Designing a minibinder against a Micromonospora anti-sigma factor antagonist

The target is an anti-sigma factor antagonist from Micromonospora, or possibly one domain of it. Its binding site is a mostly helical surface where nonpolar side chains lie among several arginines.

Target sequence: MGQHSDRFHVEITVGDQVVDVRAVGEIDIATVGSFRAALWAAPARPLLRLDLSGVRVLSAAAVRTLIAAHLRVRARGGELVLVDPDPVVARVLRAAGLHRVLPVRQSATVATAGVTELVPA

Starting binder, 67 residues: SREERAFRNLLRRADYVFRYAAKKPTPKGKKKKAEIRRLFEKIGANADDLDKVEKLLKEAEALVKKL

Modelled complex:
């Protein structure tokens, strides 16, 4: 059952400058291996955007994986950015102190700052 | 918690060393920056083992302080 389990799956889109990784579901001790595998499979690019908008649970094991991923991405010359965590997940990131060392962004996963809101109404 | 502070500290230290190593090397620091780059490659290869990352990071920090 690769990365398409009922509890958790990952979607990866590889661009020239950005790798977009979208995590969906619960990231806990049972699923963190799949999460890690997806992050490690992402090719090196200047930016790895991790979309957390579909993540309902972010466990301590997942936080540890994010730390390792950050170090790996930086070692390969890139940057890891976390995108659109819901309030519960954002609270976990803040409690772990990650918001102070990893960029956490809101809005679309597209590389067009501010453009996603062209027609807000 | 103590684990939270440890994670935050490790990340902050790694970012400091990486930013320093990413700067354009001067002739005086070129060899040491290459060594720091190699240590970061090992950190990336062993990113799952935070104890080993800590050890490698301490080595890199020592080199940065000598630059």
């Amino acid at each position: 059952m690769g990365q398409h389990s009922d509890r958790f799956h990952v979607e990866i889109t590889v661009g020239d400058q950005v790798v977009d990784v979208r995590a969906v579901g619960e990231i806990d001790i049972a699923t963190v291996g799949s999460f890690r595998a997806a992050l490690w499979a992402a090719p090196a690019r200047p930016l790895l955007r991790l979309d957390l908008s579909g993540v309902r649970v972010l466990s301590a094991a997942a936080v540890r994986t994010l730390i390792a991923a950050h170090l790996r991405v930086r070692a390969r010359g890139g940057e890891l950015v976390l995108v659109d965590p819901d309030p519960v997940v954002a609270r976990v990131l803040r409690a772990a102190g990650l918001h102070r060392v990893l960029p956490v962004r809101q809005s679309a996963t597209v590389a067009t700052a501010g453009v996603t809101e062209l027609v807000p109404a | 918690s103590r684990e939270e502070r440890a994670f935050r500290n490790l990340l902050r230290r790694a970012d400091y060393v990486f930013r320093y190593a990413a700067k354009k090397p001067t002739p005086k620091g070129k060899k040491k920056k290459a060594e720091i780059r190699r240590l970061f490659e090992k950190i990336g290869a062993n990113a799952d083992d935070l104890d080993k990352v800590e050890k490698l990071l301490k080595e890199a920090e020592a080199l940065v302080k000598k630059l």

Every structure and binding outcome here is computed rather than measured.

At the start, binder helix 1 lays F7, L11 and F18 along the target, while its E3 and D15 form salt bridges with target R64 and R74. Helix 2 and the following loop add further contacts. Each trial mutates the working design, meaning the best binder so far.

1. Should we expect A47R to boost binding? Prediction: No, expect a large decline. In the binder's loop, A47 rests against target A68, and with arginine there the binder has no reliable placement. A long, positive side chain probably fits poorly so near target R36 and R72. A47 stays.

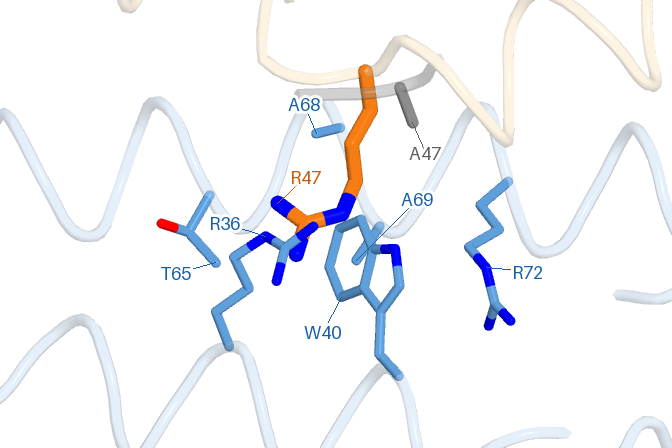
Binder mutation A47R near target R36, A68 and R72, with the old side chain gray, the new one orange and target residues blue. Each close-up shows one of several predicted models, with close polar atoms joined by dashes; the text follows the consensus of the predictions, so the two can differ.

2. Is E4V/L11I a gain, a loss or neutral for binding? Prediction: Neutral. On binder helix 1, valine keeps the contact E4 makes with target A96. Isoleucine keeps those of L11 with target I67, H70 and V101 but loses L71, and binder R12 comes near the similarly charged target R100. Much of the nonpolar packing survives, which may explain the tolerance. Neither mutation is kept.

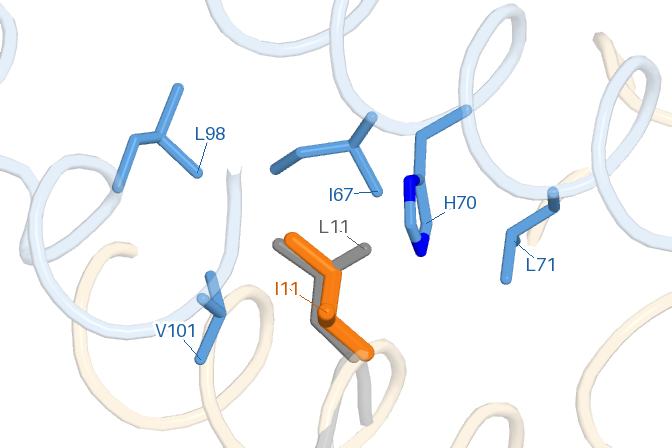
Binder mutation L11I among target I67, H70, L71 and V101.

3. A colleague thinks G44V/V53A binds more poorly than the working design. Is that so? Prediction: Yes, much more poorly. Binder G44 in helix 2 grazes target R72 and A75, and V53 in helix 3 grazes target L71. The variant cannot be placed with confidence. Valine may crowd a close approach, or alanine may weaken the helix bundle, but the two effects cannot be separated. Both mutations are dropped.

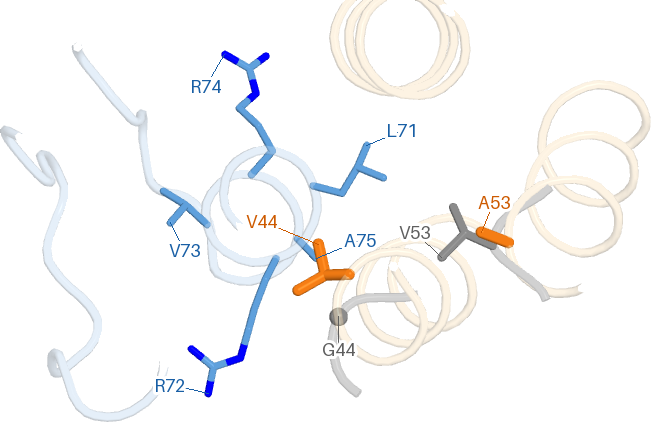
Binder mutations G44V/V53A beside target L71, R72 and A75.

4. Is binding diminished by E3Y? Prediction: Yes, it is diminished. E3 in binder helix 1 forms a salt bridge with target R64, and the tyrosine variant's position is uncertain. Losing the negative charge beside that arginine is a plausible cause. E3 stays.

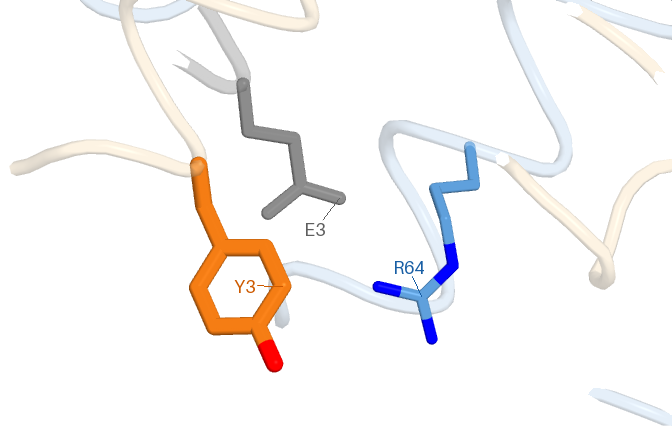
Binder mutation E3Y beside target R64.

5. Is R8D likely to boost binding? Prediction: No, expect a decline. R8 in binder helix 1 sits near target R100, so reversing its charge might seem helpful. Yet no dependable complex emerges, and the contacts do not explain why. R8 stays.

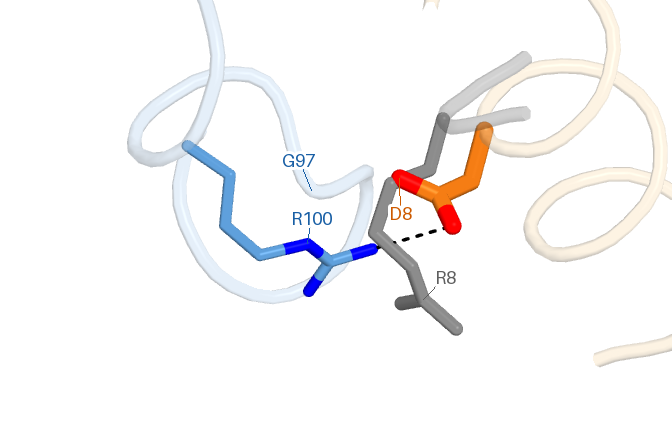
Binder mutation R8D near target G97 and R100.

6. Does R37F/F40A count as a gain, a loss or neutral? Prediction: Loss. In binder helix 2, R37 has no lasting target contact, while F40 covers target A75. The variant's binding arrangement is unresolved. Removing the ring probably costs nonpolar packing, although R37F may contribute too. Neither mutation is kept.

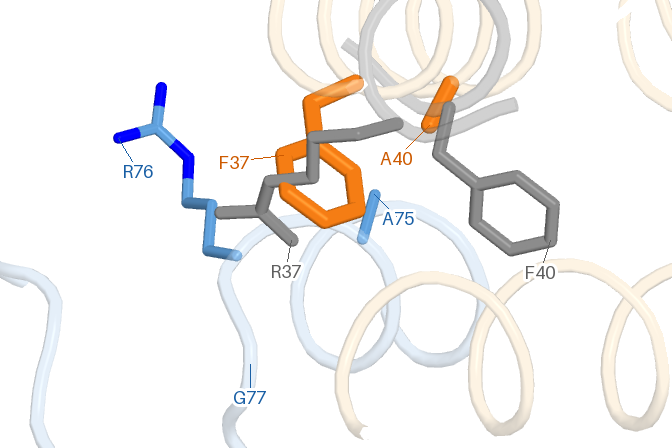
Binder mutations R37F/F40A with target A75, R76 and G77.

7. Is it true that L11Y binds more poorly than the working design? Prediction: Yes, more poorly. L11 in binder helix 1 nestles among target I67, H70, L71 and V101. With tyrosine, no convincing fit is found, perhaps because this largely nonpolar patch has trouble accommodating a bigger ring and its hydroxyl. L11 stays.

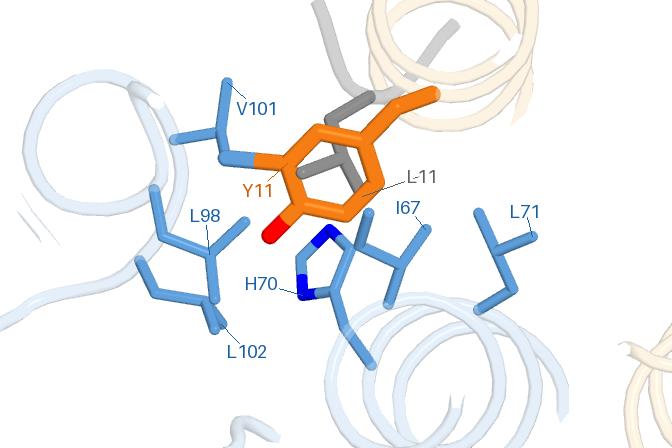
Binder mutation L11Y among target I67, H70, L71 and V101.

8. Does E3R/A47H diminish binding? Prediction: Yes, greatly. Binder E3 in helix 1 pairs with target R64, and loop residue A47 touches target A68. The variant has no trustworthy placement. Arginine would turn an attraction into a repulsion, and histidine may crowd the loop, so either could be responsible. Both are dropped.

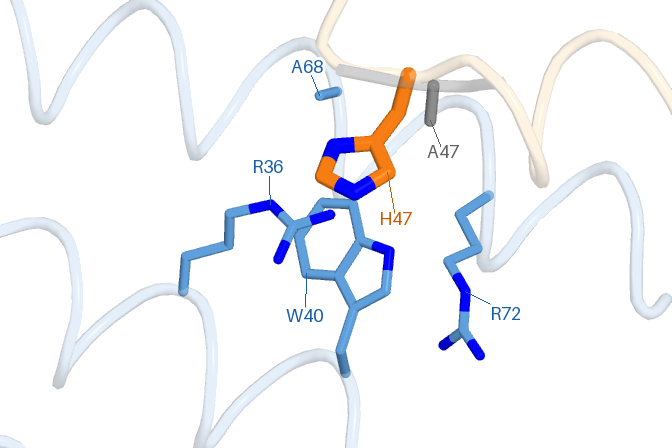
Binder mutation A47H near target R36, W40, A68 and R72.

9. Should we expect a boost from F7L/R37L? Prediction: No, expect little change. In binder helix 1, F7 contacts target R64 and I67, whereas leucine contacts V63 and R64. In helix 2, L37 reaches target A75, where R37 has no stable partner. The binder shifts: its E3 meets target A60, and its R8 leaves target R100 to touch A95 and hydrogen-bond to that residue's backbone. Binder L11, however, loses target H70 and L71. These changes appear to cancel, and the working design stands.

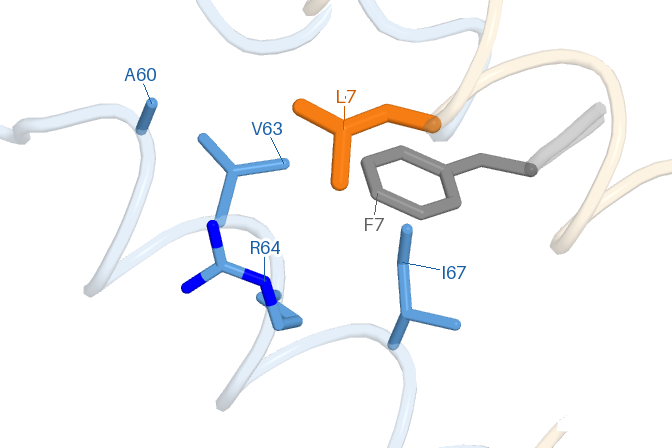
Binder mutation F7L beside target A60, V63, R64 and I67.

10. How would you label E3W/F18Y: gain, loss or neutral? Prediction: Loss. In binder helix 1, E3 pairs with target R64, and F18 lies against target R74, A75 and G77. The variant's contacts are uncertain. As with E3Y, losing the salt bridge may matter, and the effect of F18Y alone is unknown. Neither is kept.

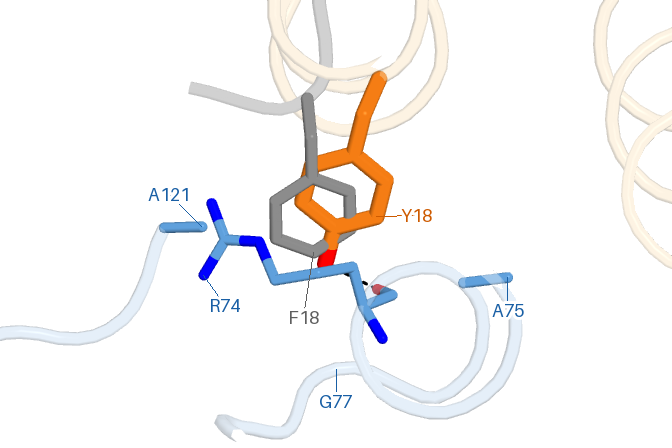
Binder mutation F18Y near target R74, A75 and G77.

11. A colleague suspects that F18R weakens binding. Do you agree? Prediction: No, it binds far more strongly. In binder helix 1, the ring lying on target R74, A75 and G77 gives way to an arginine that still touches G77 and hydrogen-bonds to the R74 backbone. Backbone hydrogen bonds also appear from binder G44 to target R72 and from binder A45 to target W40. Binder L11 trades target V101 for R74, and binder D48 loses its packing against target R36. Arginine probably suits an exposed carbonyl near the end of the target helix, despite the nearby positive charge. F18R joins the working design.

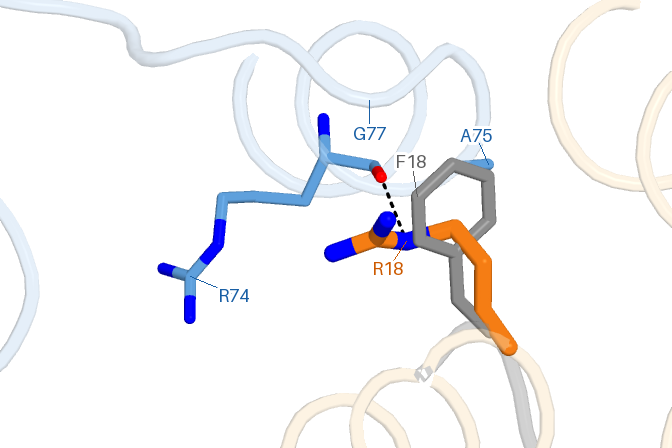
Binder mutation F18R beside target R74, A75 and G77.

12. Is binding diminished in F7Y/V64A? Prediction: No, it is enhanced. F7 in binder helix 1 now touches target I67, H70 and V101, whereas tyrosine lies against I67, A68 and L71. Binder I43 also gains contact with target A75. Binder position 64, in helix 3, has no consistent target contact before or after. Repacking around the ring is a plausible cause, but an indirect effect of V64A remains possible. Both are carried forward.

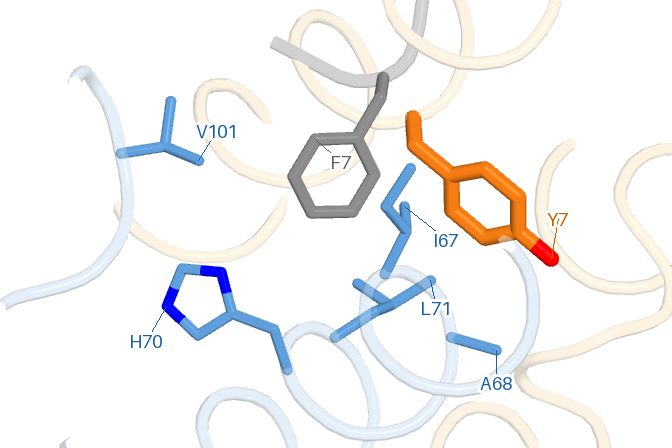
Binder mutation F7Y among target I67, A68, H70, L71 and V101.

13. Should E4G/A47D boost binding? Prediction: No, expect a steep decline. In the working design, E4 in helix 1 touches target I67 and G97, and loop residue A47 fits against target A68, L71 and R72. The variant finds no clear binding position. Glycine may cost packing and helix stability, while aspartate may be too large or polar for the alanine's niche. Both are dropped.

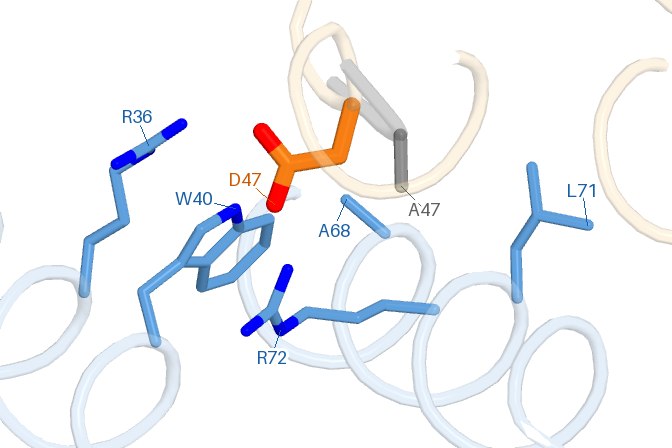
Binder mutation A47D near target R36, A68, L71 and R72.

14. Is R8Y/D15E a gain, a loss or neutral? Prediction: A large loss. On binder helix 1, tyrosine keeps the contact R8 has with target V101 and removes a positive charge near target R100. Glutamate keeps the salt bridge D15 makes with target R74. These contacts leave the loss unexplained. R8 and D15 stay.

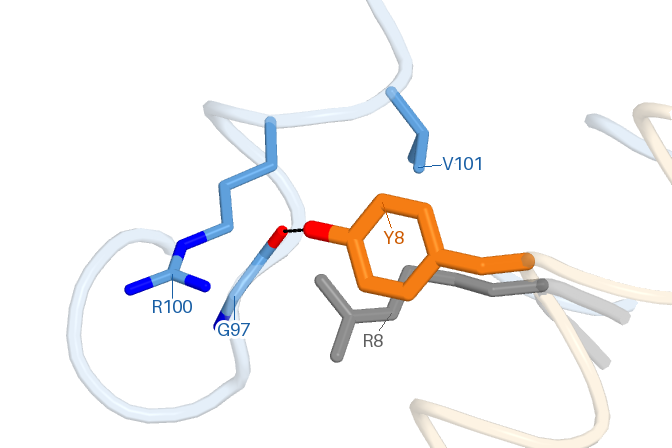
Binder mutation R8Y near target G97, R100 and V101.

15. Is it true that E4F/R37K binds more poorly than the working design? Prediction: No, it binds more strongly. In binder helix 1, F4 retains the contacts of E4 with target I67 and G97 and adds L98. Binder Y7 leaves target A68 and L71, touching V101 and hydrogen-bonding to H70 instead. In helix 2, neither R37 nor K37 steadily engages the target. The ring plausibly suits this nonpolar patch better than glutamate, though E4F is not tested alone. Both mutations are carried forward.

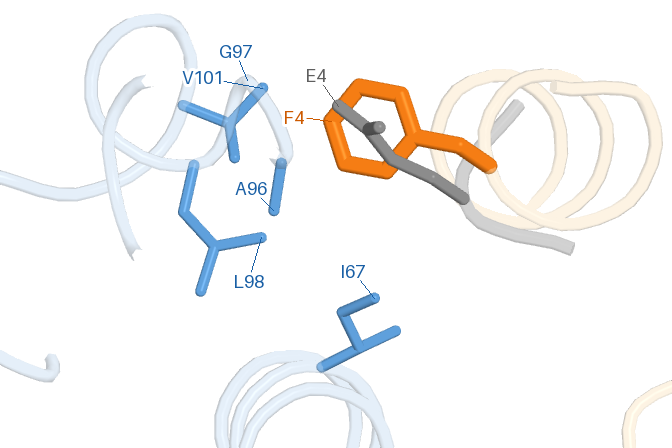
Binder mutation E4F beside target I67, G97 and L98.

16. Does L11F/D15G diminish binding? Prediction: Yes, sharply. In binder helix 1, L11 touches target L71 and R74, and D15 pairs with R74. The variant sits differently, with F11 against target I67, L98 and V101 and G15 making no lasting contact. The lost salt bridge, a more flexible helix and the bulkier ring could each contribute. Neither mutation is kept.

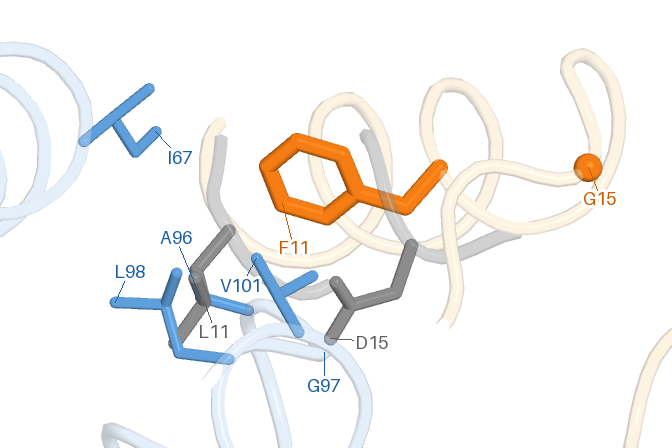
Binder mutations L11F/D15G with target I67, L98 and V101.

17. Can we expect E3K/A47E to boost binding? Prediction: No, expect a large decline. Binder E3 in helix 1 now only brushes target R64, while loop residue A47 sits against target A68, L71 and R72. The variant cannot be reliably positioned. Lysine may repel R64, and glutamate probably overfills the alanine's space despite the nearby arginines. Both are dropped.

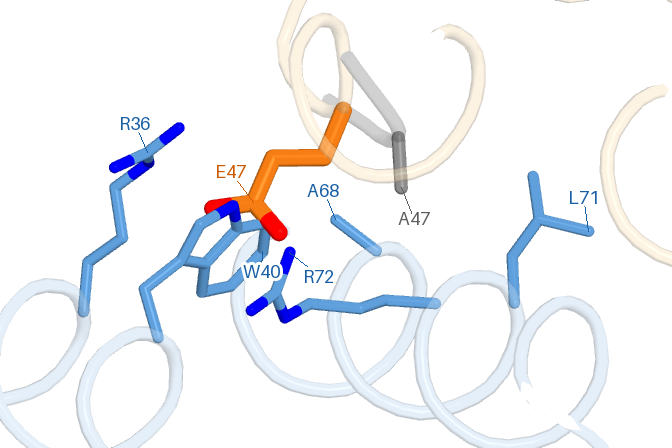
Binder mutation A47E near target R36, A68, L71 and R72.

The best design overall comes from trial 15 and carries E4F/F7Y/F18R/R37K/V64A. It is predicted to bind far better than the start, with a confidently modelled interface.

Final sequence: SREFRAYRNLLRRADYVRRYAAKKPTPKGKKKKAEIKRLFEKIGANADDLDKVEKLLKEAEALAKKL

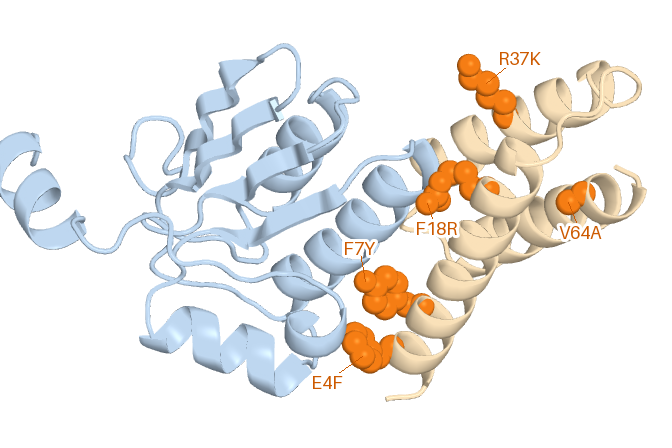
The final complex, with the target pale blue, the binder pale orange and side chains that differ from the start as orange spheres.

What does this target want from a binder? Along helix 1, the predictions favor aromatic residues at positions 4 and 7, with F4 covering target I67, G97 and L98 and Y7 hydrogen-bonding to target H70, although each arrives with a second mutation. They favor keeping R8 against target V101, a medium-sized aliphatic residue at 11, and acidic residues at 3 and 15, near target R64 and R74. The clearest single predicted gain is arginine at 18, which reaches the backbone of target R74.

Beyond helix 1, the predictions favor a close fit. Binder F40 and I43 cover target A75, and binder V53 meets target L71. The small binder residues G44 and A45 make backbone hydrogen bonds to target R72 and W40, while binder D48 pairs with target R36. Above all, avoid enlarging binder A47: every variant that does so is predicted to be far worse, whatever the charge, though only A47R is tested alone. The predictions also argue against aromatic rings at binder position 11 and against replacing E3 or R8, and, from paired mutations only, against disturbing D15, F40, G44 or V53.